We began with a 69-residue minibinder, modelled against the CRISPR-associated endoribonuclease Cas2 from Thermoanaerobaculum. Its first helix lay across the target's sheet, while its short strand paired with the sheet's edge.

The starting design: SSAFAGLSSSELVAEIAKELAETIRELKKELKENGDKEKIKKLRKRIEMLKKMLKEIFPDIAIEFFFLN

The target: MHVLVAYDVVDDRRRVRLAQRLTELLHRVQKSVFQGEVDARTLEQIYERIHQETNLSEDSVLVLRLCGHCLASIDYLGVAKHFAGGSNEDEVI

The predicted pose of the binder on its target:
């Protein structure tokens, strides 16, 4: 399952700590954007770390999840992958 | 925004997600400070536009917001 986490955290200490704890589970692709292939257990850890390190009254965090249907949608970009290896159906609705 | 030009699909999604997180935080701030209703309306419209852009790239993408309240 492909997951992307993007955030805008107000407090510098919370922001640094969130980044540190996300780096353990995901690849940092921008200052405040992390992504990677994860299983369901790792996704639960990601959610838990977001809740632990942020103050959601001030901070903004979003999680994007690509399901098996989302991977099939890449076909209109000219790439067909009927058995895409990155599909984690455990998290797909 | 012009920041999206020349990006691959994964890079484009990352930039839109970053813009979405920033816009949501701006909306939270405006709501707390009893901000201008027109500014709130514009921010909400921008959020919807950014969500539509994500869905154009990945029609079945799951978008989850971590909001308080």
């Amino acid at each position: 399952m492909h997951v992307l986490v993007a955030y805008d955290v107000v407090d510098d200490r919370r922001r640094v700590r969130l980044a540190q704890r996300l780096t353990e589970l995901l690849h940092r692709v921008q200052k405040s954007v992390f992504q990677g292939e994860v299983d369901a257990r790792t996704l639960e850890q990601i959610y838990e770390r977001i809740h632990q390190e942020t103050n959601l009254s001030e901070d903004s965090v979003l999680v994007l999840r690509l399901c098996g249907h989302c991977l099939a949608s890449i076909d209109y970009l000219g790439v067909a992958k009927h058995f895409a290896g990155g599909s984690n159906e455990d998290e797909v609705i | 925004s012009s920041a999206f030009a020349g990006l691959s699909s994964s890079e484009l999604v990352a930039e839109i997600a970053k813009e979405l997180a920033e816009t949501i935080r701006e909306l939270k701030k405006e709501l707390k400070e009893n901000g201008d209703k027109e500014k709130i309306k514009k921010l909400r419209k921008r959020i919807e536009m950014l969500k539509k852009m994500l869905k154009e790239i990945f029609p079945d993408i799951a978008i989850e917001f971590f909001f308080l309240n």

All structures and outcomes here were computed predictions, untested by experiment. Each round made substitutions in the current lead, the best binder so far.

Round one combined A21P, I24R, A62I and E64D. Binder Ala21 and Ile24 met target Ser60, Ala62 and Glu64 met target Arg65, and Glu64 also hydrogen-bonded to target Tyr47. The design ended up with worse predicted binding. It shifted and lost the Tyr47 bond, though no substitution could be blamed individually.

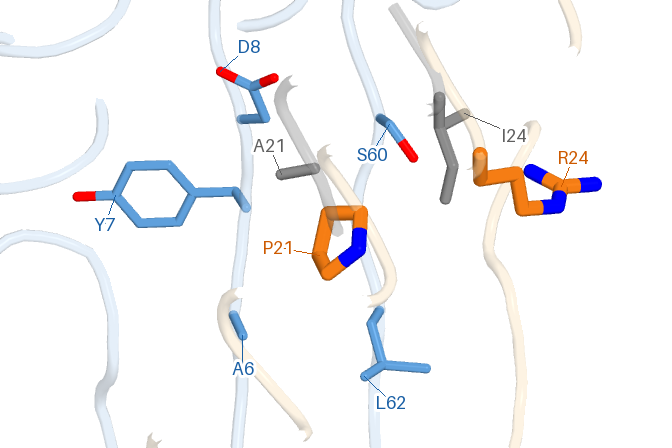
A21P and I24R near target Ala6 and Ser60, with old side chains gray, new ones orange and target residues blue. Dashes in these pictures mark polar contacts in a single prediction; the text follows the consensus of the predictions, so the two can differ.

Round two tried A17D, where the binder's helix grazed target Leu4, Ala6, Leu62 and Leu64. The computed verdict was strongly destabilizing for binding. No reliable pose emerged, probably because burying a carboxylate against this hydrophobic patch was costly.

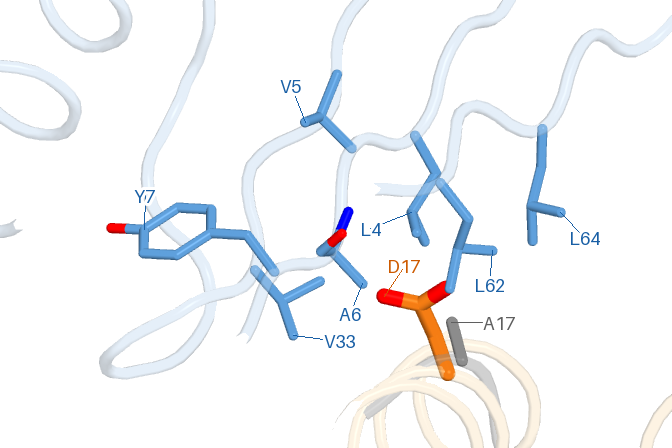
A17D, overlaid on the earlier pose, near target Leu4, Ala6 and Leu62.

Round three, R25H, replaced an arginine that lay against target Val10 and formed a salt bridge with Asp8. Predicted engagement fell far below the current lead's. The binder's placement became uncertain, plausibly because the shorter, mostly neutral histidine could not replace that bridge.

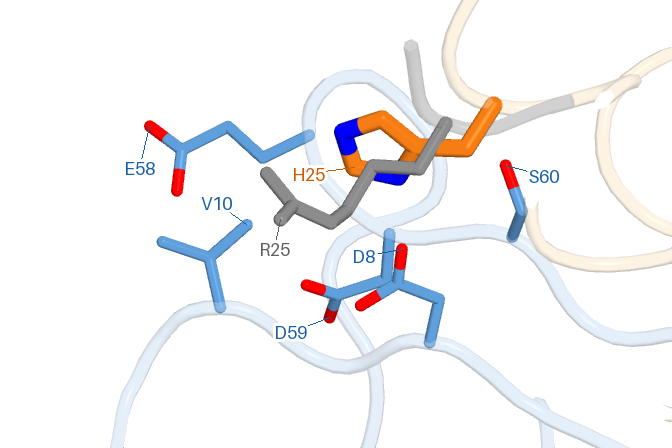
R25H near target Asp8 and Val10.

Round four paired A21P with I24M. Both original residues touched target Ser60, and the alanine also met Ala6 and Tyr7. Afterward, the binder was expected to bind more loosely. Proline gained contacts, including target Asp8 and Leu62, but the pose shifted, perhaps because proline strains helices.

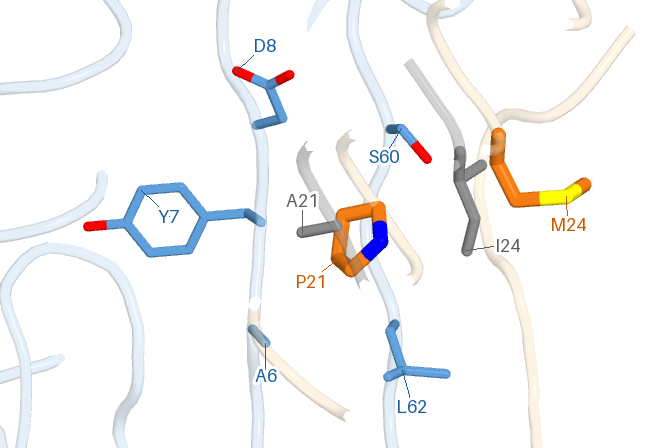
A21P and I24M near target Asp8, Ser60 and Leu62.

Round five made I63F, where the binder's strand rested on target Leu64. This gave a looser binder in the prediction. Phenylalanine kept that contact, but the pose moved and binder Leu54 left target Leu64, suggesting crowding.

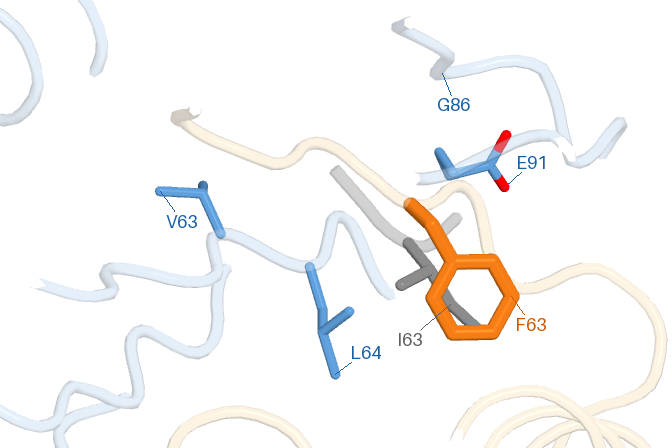
I63F near target Leu64, with the old binder overlaid on the new pose.

Round six combined F58L and I61V in a binder loop. The phenylalanine had touched target Leu66 and Ile74, the isoleucine Leu64 and Leu66. Predicted binding ended up better, and both were carried forward. Leucine gave up target Ile74, while valine kept both partners. Smaller side chains may have settled more easily.

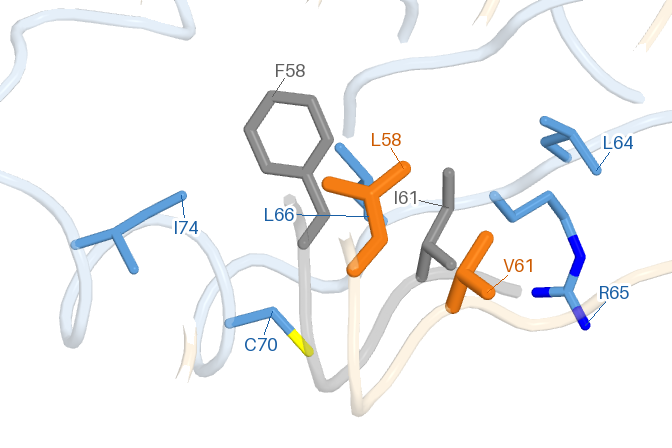
F58L and I61V near target Leu64, Leu66 and Ile74.

Round seven made I24M, against target Ser60, and A62E, where the backbone paired with target Arg65. The computed verdict was stabilizing for binding, and both joined the current lead. Methionine only brushed Ser60, while glutamate added a salt bridge to Arg65, a plausible cause, though never tested alone.

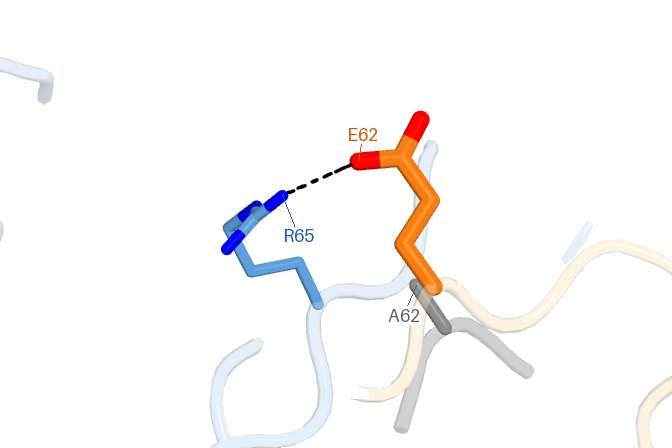
A62E beside target Arg65.

Round eight brought A14I, K28M, F65L and L68N. The alanine had skimmed the target's Val29 region, the lysine had hydrogen-bonded to the Leu56 and Asp59 backbones, the phenylalanine had rested on Leu62, and the leucine had grazed Leu56 and Ser57. Modelled engagement improved, and all four stayed. Binder Ile14 now covered target Val29, Gln30 and Val33, and Met28 lay along target Glu58 to Ser60. Binder Asn68 gained a backbone hydrogen bond with target Leu56, while Leu65 made only faint contact. Together, the gains probably outweighed the losses.

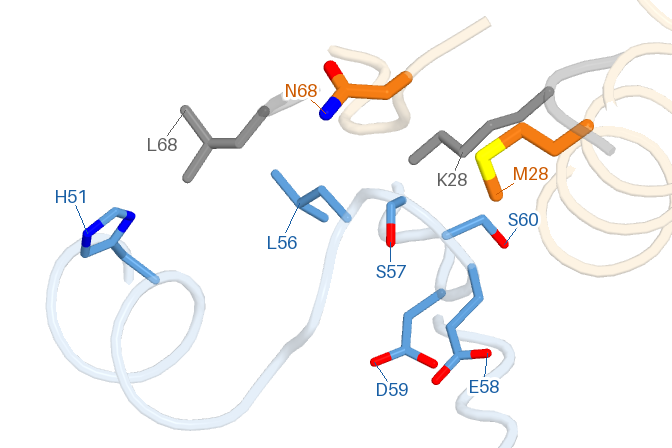
K28M and L68N near target residues Leu56 to Ser60.

Round nine tried V61I and I63V, both against target Leu64. Afterward, the binder was predicted to bind far more loosely. Both kept that partner, and binder Ile61 added target Leu66, so the contacts did not explain the drop.

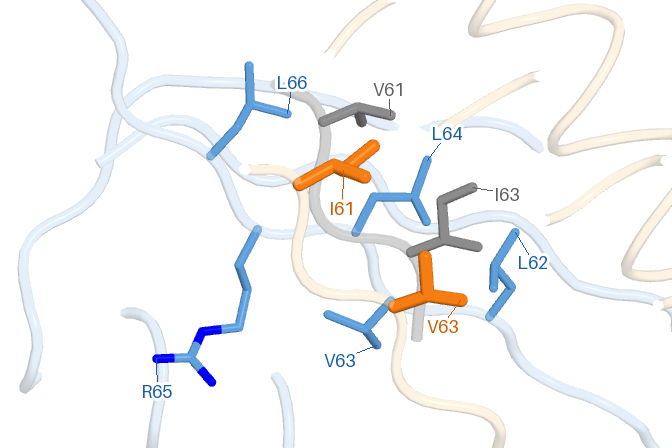
V61I and I63V near target Leu64 and Leu66.

Round ten, S9K, replaced a serine that grazed target Val79. The modelled binder was neither tighter nor looser, so the current lead stood. Lysine merely brushed target Ile74 and Tyr76, suggesting a peripheral position.

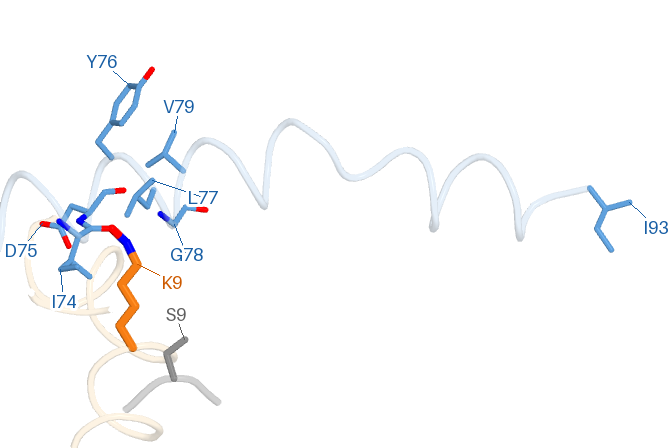
S9K near target Ile74, Tyr76 and Val79.

Round eleven combined M24H, E62D, I63Y and F66L. The first three positions met target Ser60, Arg65 and Leu64 respectively, and the phenylalanine nestled among target Tyr47, Leu56, Val61 and Val63. Predicted binding ended up far worse. Histidine hydrogen-bonded to Ser60, aspartate kept the salt bridge and tyrosine added target Leu62. However, leucine traded target Val63 for Ile50, and binder Met28 lost target Glu58 and Asp59. Disturbed packing may have been responsible.

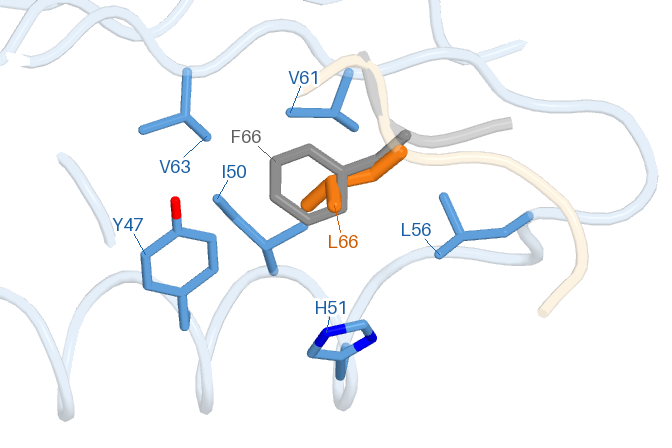
F66L among target Tyr47, Ile50, Val61 and Val63.

Round twelve made D60V, beside target Cys70, and E64K, where glutamate engaged target Tyr47 and Arg65. The computed verdict was strongly destabilizing for binding. The pose shifted, valine left Cys70, and lysine kept only the backbone bond to target Val63. Repulsion from Arg65 probably contributed.

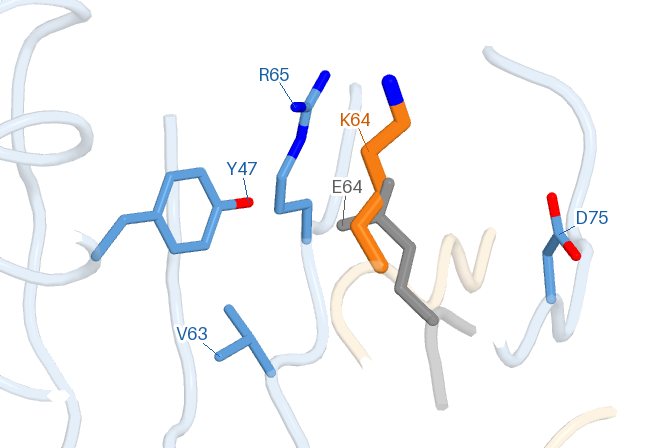
E64K near target Tyr47 and Arg65, with the old binder overlaid on the new pose.

Round thirteen paired E15L, at a hydrogen bond to target Gln30, with A17H, over the target's hydrophobic patch around Ala6. Predicted engagement was greatly reduced, and no dependable pose remained. The missing hydrogen-bonding group, histidine's bulk, or both could have been the cause.

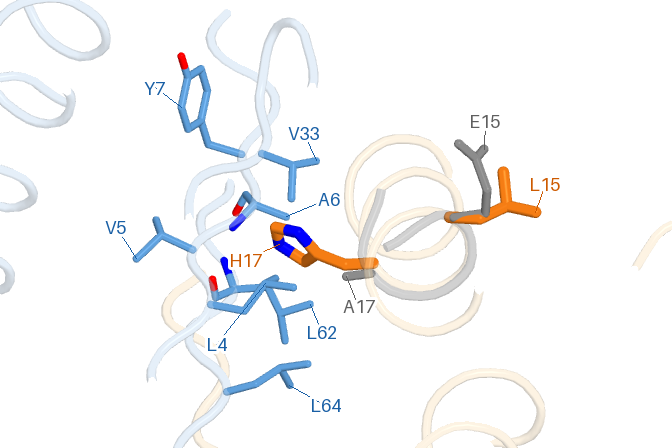
E15L and A17H, overlaid on the earlier pose, near target Ala6, Val33 and Leu62.

Round fourteen made P59A, where proline had no steady partner, and E64D, facing target Tyr47 and Arg65. Afterward, the binder was expected to bind much as before, and neither was kept. Alanine grazed target Cys70 and Ile74, and binder Glu62 lost its salt bridge. Aspartate held both partners, suggesting that a shorter acid could serve.

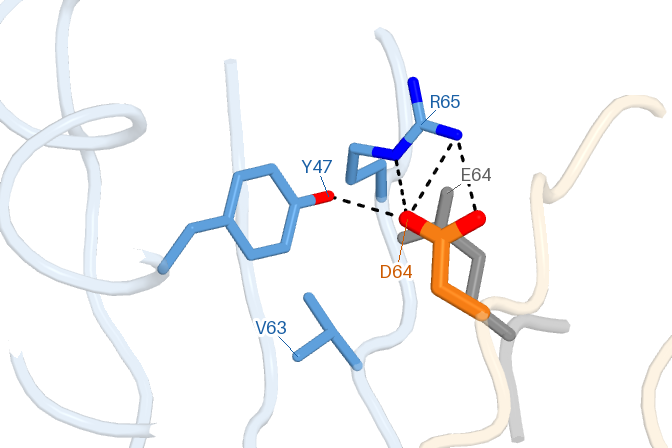
E64D near target Tyr47 and Arg65.

Round fifteen combined I63T, against target Leu64, with E64S, again facing target Tyr47 and Arg65. This gave a far looser binder in the prediction, with no trustworthy placement. Reducing hydrophobic surface while removing a charge may have unseated the strand.

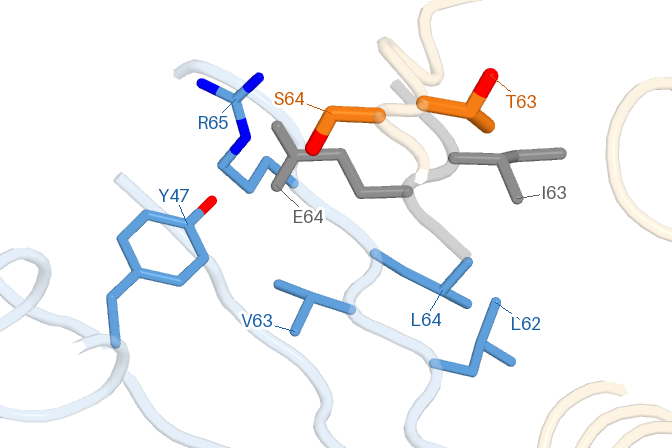
I63T and E64S, overlaid on the earlier pose, near target Tyr47, Leu64 and Arg65.

Round sixteen tried D60A, where the binder's loop leaned on target Cys70. Predicted binding ended up about the same, leaving the current lead in place. Alanine lightly touched target Arg65, Leu66 and Cys70, so the aspartate's contact seemed dispensable.

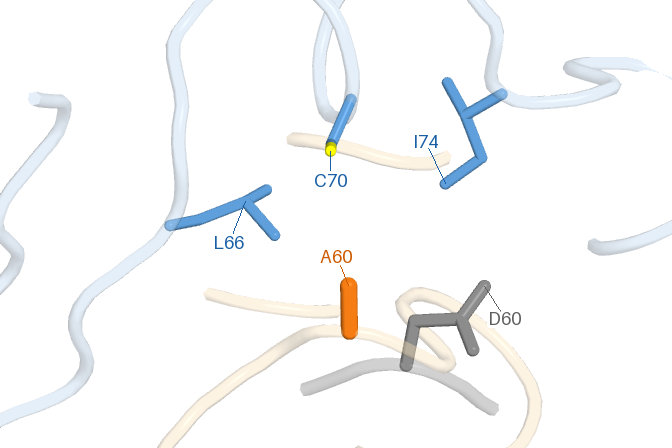
D60A near target Leu66, Cys70 and Ile74.

Round seventeen, D60G, replaced that same aspartate beside target Cys70. The computed verdict was stabilizing for binding, and glycine was kept. It only skimmed target Arg65 and Leu66. Since alanine had also removed the charge, without benefit, glycine's backbone freedom was the likelier explanation.

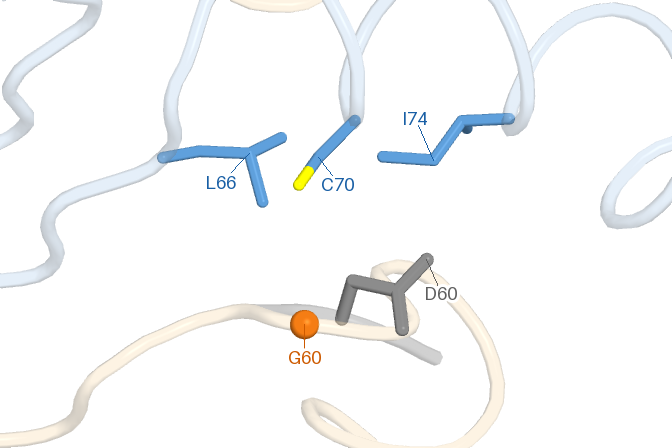
D60G near target Leu66, Cys70 and Ile74.

Round eighteen repeated S9K, with the serine now grazing target Gly78 and Val79. Modelled engagement was comparable to the current lead's, and serine stayed. Lysine found no lasting partner, again suggesting a position at the margin.

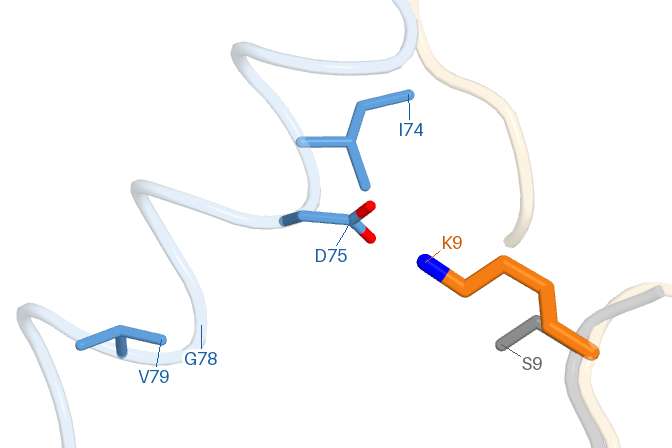
S9K near target Gly78 and Val79.

The best design therefore carried A14I, I24M, K28M, F58L, D60G, I61V, A62E, F65L and L68N. It was predicted to bind far better than the start, with a confidently modelled interface.

Its sequence: SSAFAGLSSSELVIEIAKELAETMRELMKELKENGDKEKIKKLRKRIEMLKKMLKEILPGVEIELFFNN

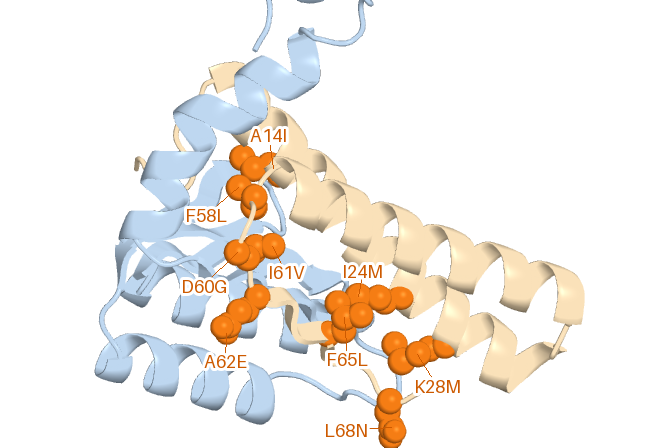
The final complex, with the target pale blue, the binder pale orange and side chains that differ from the start as orange spheres.

So what did this target want? Along the binder's strand, the predictions favored backbone pairing with the target's sheet, with acids at 62 and 64 facing target Arg65, isoleucine at 63 on target Leu64, and phenylalanine at 66 beside target Tyr47. Just beyond, binder Asn68 added a backbone bond to target Leu56. In the loop before the strand, they favored smaller residues: leucine at 58, glycine at 60 and valine at 61.

Along the binder's helix, they favored hydrophobic side chains at 14, 24 and 28, small alanines at 17 and 21, glutamate at 15 for target Gln30, and arginine at 25 for target Asp8. Many of these preferences came from grouped substitutions and remained tentative. The clearest things to avoid in the binder were aspartate at 17, histidine at 25 and an aromatic ring at 63, with proline at 21 and a positive charge at 64 also suspect.